# A helical minibinder against an archaeal PIG-L family deacetylase

## The starting interface

The starting design was a 91-residue helical minibinder set against a PIG-L family deacetylase from Candidatus Lokiarchaeota. All structures and binding outcomes here were computed, not measured, and experiments might disagree.

Target sequence: MTHKHYLMYEDNELPIVVPKRMMVLAGHPDDELISCGGTILKYQSLGSEILVVVATAGLGGYAKKEQKESIVDQRENELKRVSEVMNCEFIELGYSDMLINRKKISKLTNLIRDFKPHVILLPHHTDFHRVHRNLALISREAIYHCATGKAYGGHERSWIPLGVYYYESPSCKFQYIEGSVFIIVDIENFWEKKKEIFEHVYVSQKEVLERVIDWAEDTATLRGNEINSRYGESFMPETTYTPLKILLV

Starting binder: GGGNEAAIKLLKEALEELVKQLQDKKKKPTQAQLAVIIQLIETIERIIRQLKRISDPKSSPAEKARNREWAARNEAILRALLAAYRKLFGL

Predicted structure:
Amino acid sequence: MTHKHYLMYEDNELPIVVPKRMMVLAGHPDDELISCGGTILKYQSLGSEILVVVATAGLGGYAKKEQKESIVDQRENELKRVSEVMNCEFIELGYSDMLINRKKISKLTNLIRDFKPHVILLPHHTDFHRVHRNLALISREAIYHCATGKAYGGHERSWIPLGVYYYESPSCKFQYIEGSVFIIVDIENFWEKKKEIFEHVYVSQKEVLERVIDWAEDTATLRGNEINSRYGESFMPETTYTPLKILLV
Amino acid sequence: GGGNEAAIKLLKEALEELVKQLQDKKKKPTQAQLAVIIQLIETIERIIRQLKRISDPKSSPAEKARNREWAARNEAILRALLAAYRKLFGL
Repeated sequence: MTHKHYLMYEDNELPIVVPKRMMVLAGHPDDELISCGGTILKYQSLGSEILVVVATAGLGGYAKKEQKESIVDQRENELKRVSEVMNCEFIELGYSDMLINRKKISKLTNLIRDFKPHVILLPHHTDFHRVHRNLALISREAIYHCATGKAYGGHERSWIPLGVYYYESPSCKFQYIEGSVFIIVDIENFWEKKKEIFEHVYVSQKEVLERVIDWAEDTATLRGNEINSRYGESFMPETTYTPLKILLV
Repeated sequence: GGGNEAAIKLLKEALEELVKQLQDKKKKPTQAQLAVIIQLIETIERIIRQLKRISDPKSSPAEKARNREWAARNEAILRALLAAYRKLFGL
């Protein structure tokens, strides 16, 4: 029906309707699906190239020690399957912790320069989960540095995204952030695929994920109703440093 | 049921015209003009889905009522967006 990818312009040309490249920053495997799954599927269907960067392996989700080793192998296979099902690339950074340091900031700065995302989606900087919060802080600093082209061995490879957005999560619910302004992406046509991926691909954490899936559906229903639709996903623009030049729809 | 089919046809025709405007690379709309066109497209697509559900015999009475309410709200939004569109394009 609509071929929105024909509306993409050259890099740095305005106006841009559909981002050519979208980067999604996840603290753990599955964070991208929980918060952004419908939006990822929507923009994939519109022709966006999507890169998901996963900071840690998410090893804290099992009840017994013997499950830990089996879960590691299972989660690696799940991520490969998710990459195939969603037809988007995943990069695993493999950090054991998210303590803020120059190496992590440098790595992310240069990933942004290399991929040149029009849109970056990241956790909110007030997220109660330390991994999410620290990833947000590292990412905000990396975005600041990549604009100059010189920091961290940039070699004149500056990049400024057209939009940077925080996503909503179980540990950071936007209605509890005073004065928050956020947008809602209509994901009704992509909800069933998102739910299918939750239920059949990310199975290593099934017991933990059942409560997260309930949150995702309740939240998507609430946000959808706010835009007179069945399901929505929420994003808060980061405008402290990066001007907003593209709206998510 | 065929009561919504005429309305859906008209909405699809409007949608096609709006998409053609976005695809016309000879025009360089302002950010405000682009935002209105995108919001029109999204709003029209919602209304079409909602009218199809209202007409679908598989839809429950509660589903039909919900989609009637959403469609009515989206139609009000559509009228406001069309007014903004006319102003931004000098029509």

Binder helix 2 supplied most of the interface. At one end, Gln31, Leu34 and Ile38 lay against a patch formed by target Pro15, Val17 and Val249. Further along, binder Glu42 paired with target Lys42, while binder Arg46, Arg49 and Arg53 faced the acidic target residues Asp186 and Glu188. Binder Gln50 and helix 3 met the target loop around Asn228.

## The connecting loop and the polar face

The first variant changed proline 29 to tyrosine, in the binder loop before helix 2. The proline had grazed target Tyr9 and Pro15. In the prediction, this probably left the binder holding the target less tightly than the starting design. Tyr29 found no steady partner, the pose shifted, and binder Leu34 came away from target Pro15 and Val17. Proline's rigidity may have helped position the helix.

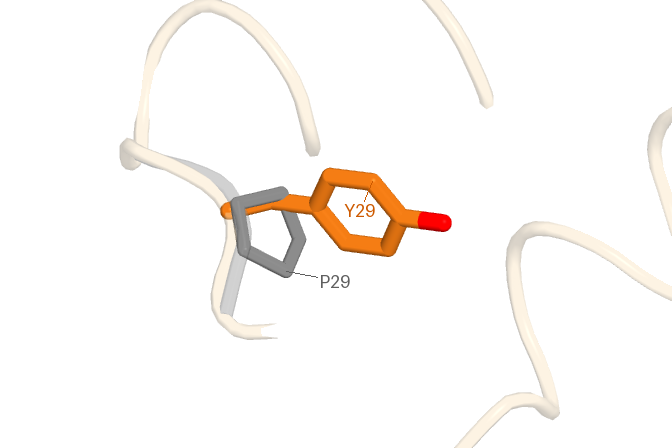
Proline 29 to tyrosine, old side chain gray and new orange; target residues, blue in other close-ups, are too distant to be drawn. Dashes in these pictures mark polar contacts in a single prediction; some don't hold up in repeat predictions, and the text doesn't count them.

The next variant combined arginine 46 to aspartate with tryptophan 70 to phenylalanine. Arg46 had formed a salt bridge with target Asp186, and Trp70 had hydrogen-bonded to target Asn225 while lying across Asn228, Ser229 and Arg230. As modelled, it looked like a far worse binder than the starting design. It could not be placed reliably. Charge repulsion from Asp186 and loss of the indole's hydrogen bond were both plausible causes.

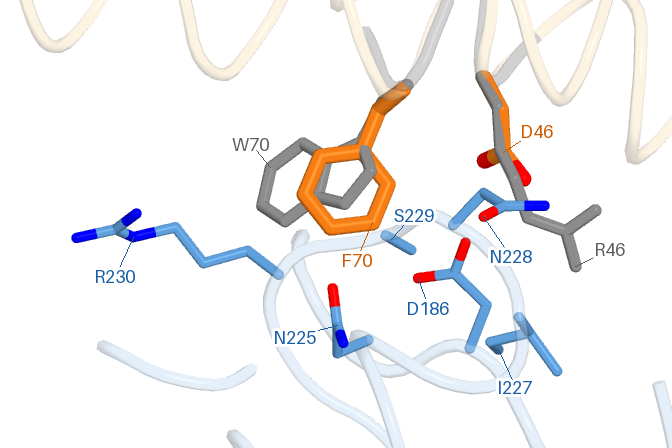
Arginine 46 to aspartate and tryptophan 70 to phenylalanine, overlaid on the earlier pose near target Asp186, Asn225 and Asn228.

Arginine 73 to glycine removed a helix 3 side chain that had rested against target Asn228. The predicted verdict was an improved binder, and this became the working design. Gly73 only brushed Asn228, and no new contact explained the gain. Perhaps the long, charged arginine had been awkward to accommodate beside that loop.

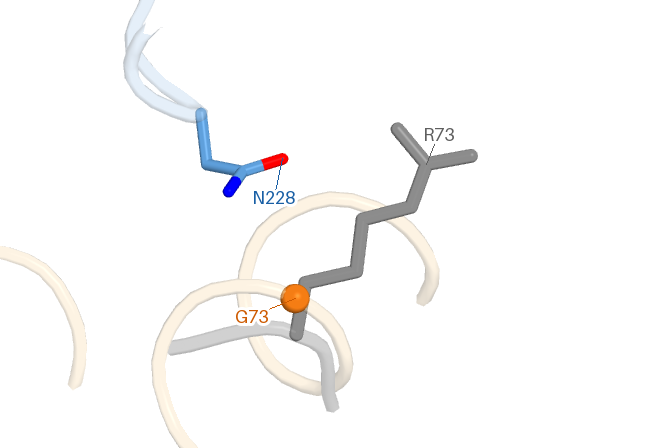
Arginine 73 to glycine, beside target Asn228.

Glutamine 50 to methionine replaced an amide that had hydrogen-bonded to the backbone of target Asn228. With methionine in place, predicted binding fell sharply. No dependable pose emerged, possibly because methionine, though similar in size, cannot supply the amide's hydrogen bond.

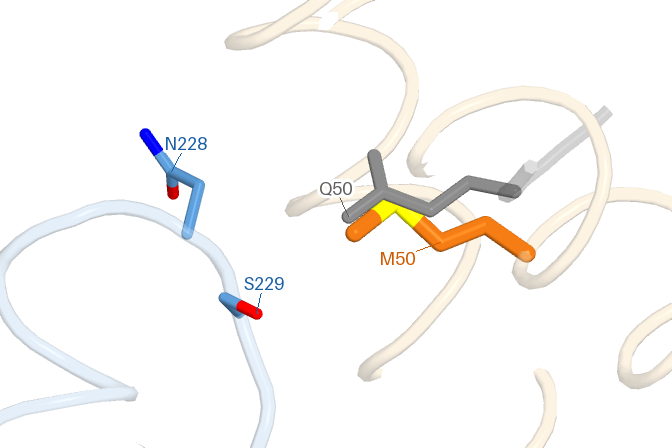
Glutamine 50 to methionine, with target Asn228 and Ser229.

## Along helices 1 and 2

Isoleucine 38 to leucine came together with arginine 49 to glutamine. Ile38 had sat against target Val17 and Val249, while Arg49 had bridged to target Asp186 and Glu188 and hydrogen-bonded to Ser229. The pair was predicted to leave the binder much less tightly bound. Leu38 kept only Val249, and Gln49 exchanged the old contacts for a hydrogen bond to target Asn189. The lost charge was a likely contributor, but the mutations were not tested separately.

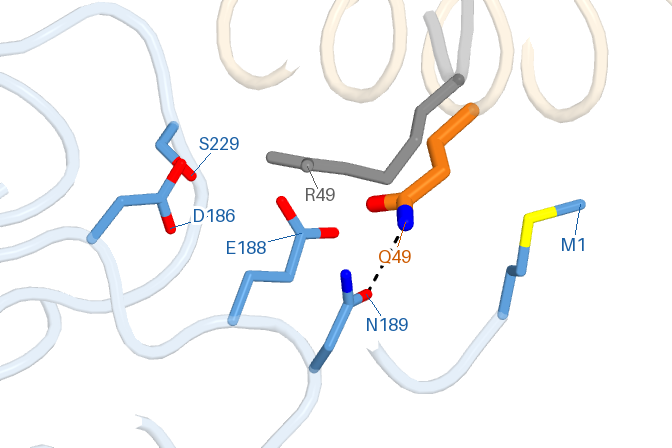
Arginine 49 to glutamine, among target Asp186, Glu188, Asn189 and Ser229.

In helix 1, leucine 22 to arginine was paired with glutamine 23 to phenylalanine. Leu22 had leaned on target Tyr6, and Gln23 had no regular partner. The modelled variant looked like a worse binder than the working design. Arg22 merely skimmed target Val18 and Leu46, and Phe23 made no lasting contact. Trading hydrophobic packing for an unpaired charge may have been the cost.

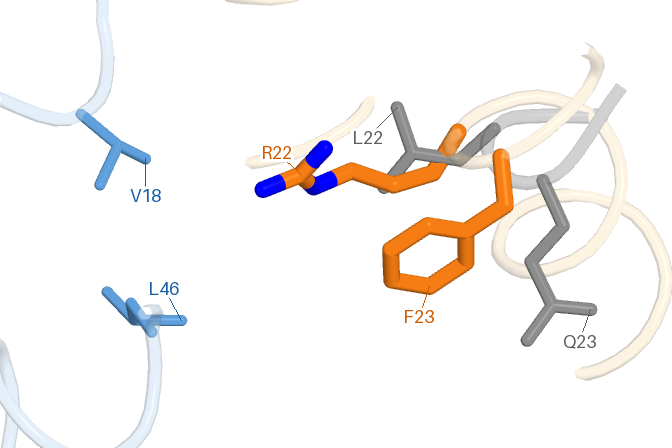
Leucine 22 to arginine and glutamine 23 to phenylalanine, with the binders superposed near target Val18 and Leu46.

Glutamine 50 to tyrosine again replaced the side chain bonded to the backbone of target Asn228. The computed verdict was a severely impaired binder, with no trustworthy placement. Tyrosine can donate a hydrogen bond, but its bulky ring probably could not reproduce glutamine's geometry.

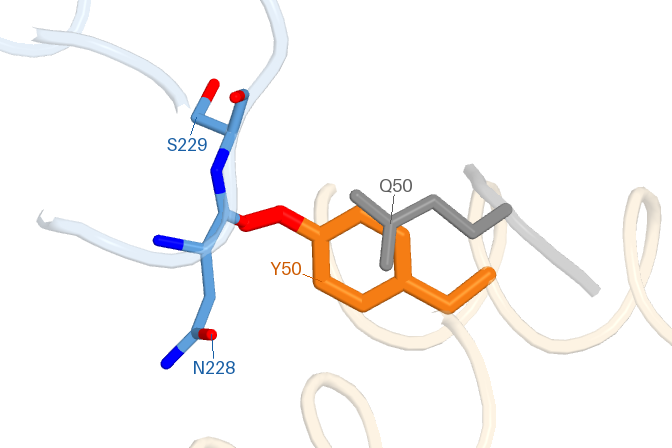
Glutamine 50 to tyrosine, with target Asn228 and Ser229.

Leucine 34 to alanine and isoleucine 38 to valine shortened neighbouring side chains on helix 2. Leu34 had touched target Pro15 and Val17, and Ile38 target Val17 and Val249. With both in place, predicted binding rose, and they joined Gly73 in the working design. Ala34 retained Pro15, Val38 retained isoleucine's partners, and binder Gln31 gained a hydrogen bond to the backbone of target Ile16. Less bulk may have let the helix settle closer, though neither mutation could be credited alone.

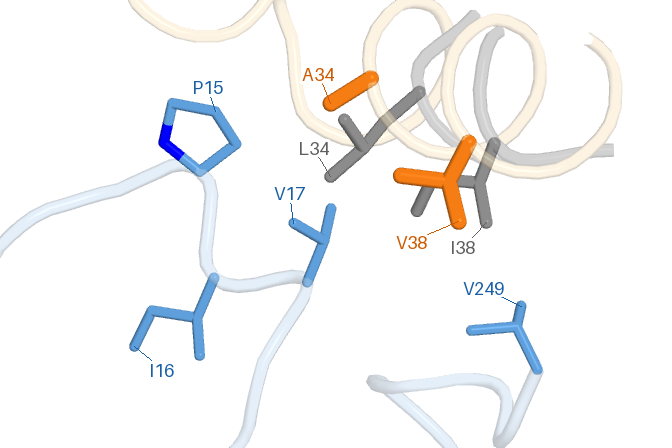
Leucine 34 to alanine and isoleucine 38 to valine, against target Pro15, Ile16, Val17 and Val249.

## The acidic patch and the target's Asn228 loop

Arginine 49 to lysine was combined with glutamate 69 to asparagine. Arg49 had engaged target Asp186, Glu188 and Ser229, whereas Glu69 had only grazed target Asn228. The variant was expected to bind about as tightly as the working design and was not kept. Lys49 held the Glu188 salt bridge and hydrogen-bonded to target Asn189, Asn69 stayed peripheral, and binder Ile41 picked up target Tyr6. Keeping a positive charge may have sufficed.

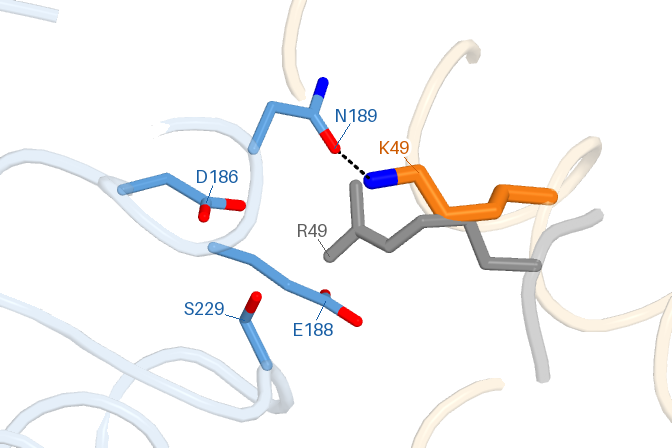
Arginine 49 to lysine, among target Asp186, Glu188, Asn189 and Ser229.

Lysine 28 to glutamate accompanied asparagine 74 to proline. Lys28 had lightly touched target Glu13 and Leu14, and Asn74 had hydrogen-bonded to the backbone of target Asn228. In the prediction, this looked like a far worse binder, and its pose was uncertain. Proline could have distorted helix 3 as well as removing the bond, and Glu28 could have repelled target Glu13.

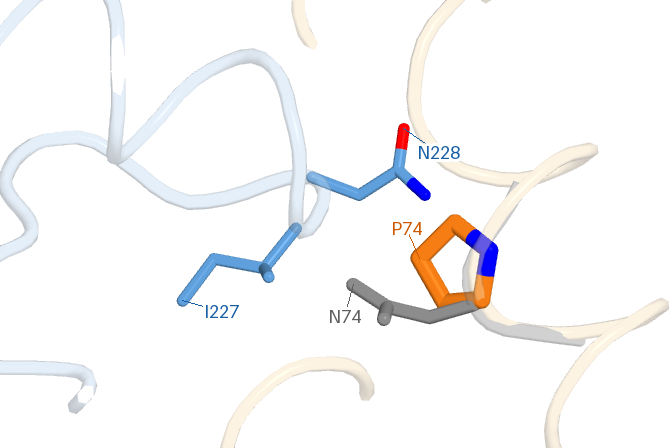
Asparagine 74 to proline, overlaid on the earlier pose beside target Ile227 and Asn228.

## The hydrophobic end of helix 2

Glutamine 31 to tyrosine altered a residue that had contacted target Pro15 and Ile16 and hydrogen-bonded to the backbones of Ile16 and Lys245. The predicted verdict was an equivalent binder, so glutamine stayed. Tyr31 lay against target Pro15 and Lys245, and its ring packing may have offset the lost hydrogen bonds.

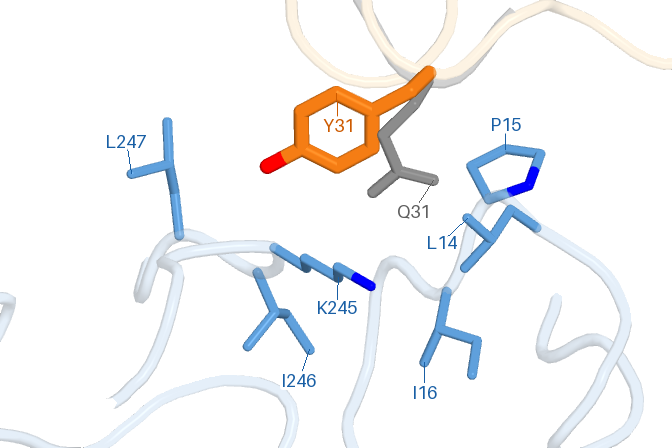
Glutamine 31 to tyrosine, near target Pro15, Ile16 and Lys245.

Valine 38 to threonine put a hydroxyl where valine had met target Val17 and Val249. With threonine in place, computed binding stayed roughly level, and valine was retained. Thr38 kept only Val249. Its similar branched shape may have preserved the fit, and the Val17 contact appeared dispensable here.

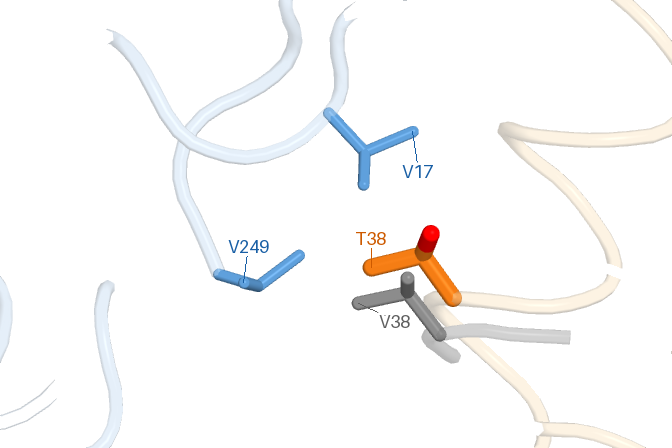
Valine 38 to threonine, with target Val17 and Val249.

Glutamine 39 to leucine changed a residue that had scarcely reached target Leu247 and Val249. By the prediction, it probably left the binder holding the target more tightly, and it entered the working design. Leu39 nestled against both residues, suggesting that it suited this nonpolar surface better than a long polar side chain.

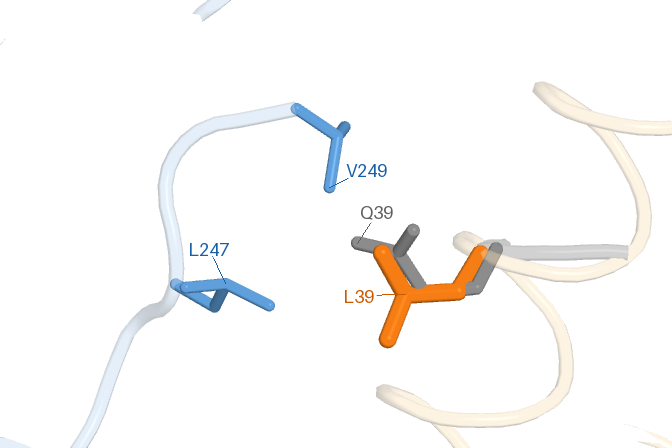
Glutamine 39 to leucine, with target Leu247 and Val249.

Leucine 39 to threonine then shortened the side chain resting on target Leu247 and Val249. As modelled, the variant looked neither better nor worse than the working design, which kept leucine. Thr39 only brushed Val249, so packing alone did not explain leucine's earlier gain. Removing glutamine may have mattered as much.

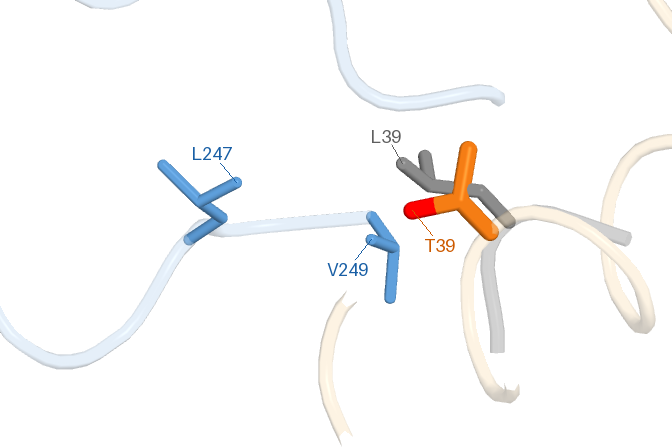
Leucine 39 to threonine, with target Leu247 and Val249.

## Where helices 2 and 3 meet the polar face

Arginine 46 to histidine replaced a residue that had lain against target Asp186 and formed a salt bridge with it. The computed verdict was a greatly impaired binder, lacking any reliable pose. Histidine is shorter and mostly neutral, so, like aspartate before it, it probably could not sustain that bridge.

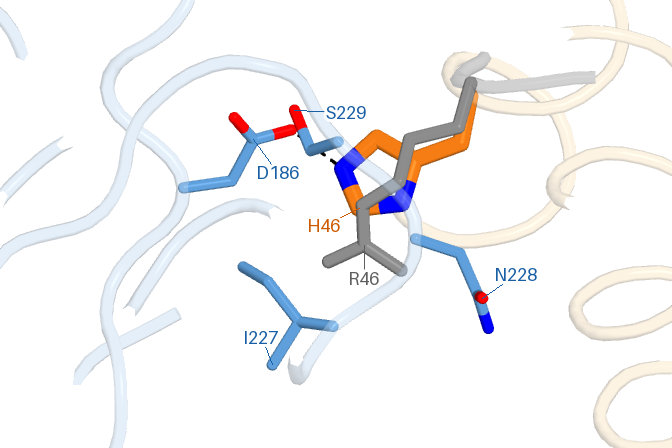
Arginine 46 to histidine, near target Asp186, Ile227, Asn228 and Ser229.

Glycine 73 to arginine restored the original residue where glycine had just grazed target Asn228. With arginine back, predicted binding fell steeply. The binder adopted a different pose, with Arg73 faintly touching target Ile227. This agreed with the earlier preference for glycine, although the starting design had accommodated arginine, so the intervening mutations may have raised its cost.

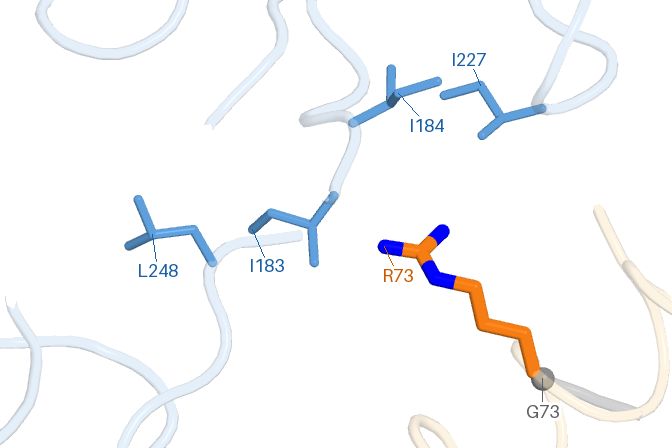
Glycine 73 to arginine, with the binders superposed near target Ile183, Ile184, Ile227 and Leu248.

## The whole interface

The best design carried leucine 34 to alanine, isoleucine 38 to valine, glutamine 39 to leucine and arginine 73 to glycine. It was predicted to bind far better than the starting design, with a confidently modelled interface.

Final binder: GGGNEAAIKLLKEALEELVKQLQDKKKKPTQAQAAVIVLLIETIERIIRQLKRISDPKSSPAEKARNREWAAGNEAILRALLAAYRKLFGL

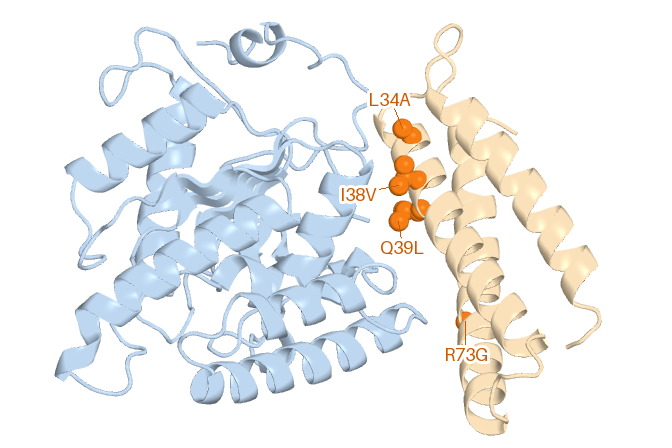
The final complex, target pale blue and binder pale orange, with side chains that differ from the start as orange spheres.

The predictions favored positive charge facing target Asp186 and Glu188. That meant arginine at binder position 46 and arginine or possibly lysine at 49, alongside Arg53, which was never varied. At the target's Asn228 loop, they favored binder Gln50 for its backbone hydrogen bond, and glycine over arginine at 73. Binder Trp70 and Asn74 also held this loop, though each was changed only in a pair.

On the target's hydrophobic patch, the predictions favored compact side chains at binder positions 34 and 38 together, and leucine over glutamine at 39. This end was more forgiving, accepting tyrosine at 31 and threonine at 38 or 39. The changes to avoid, as modelled, were removing positive charge from the acidic patch, replacing Gln50 with methionine or tyrosine, and exchanging Pro29 for tyrosine. Paired mutations also argued, less directly, against proline within helix 3 and a charge at binder position 22.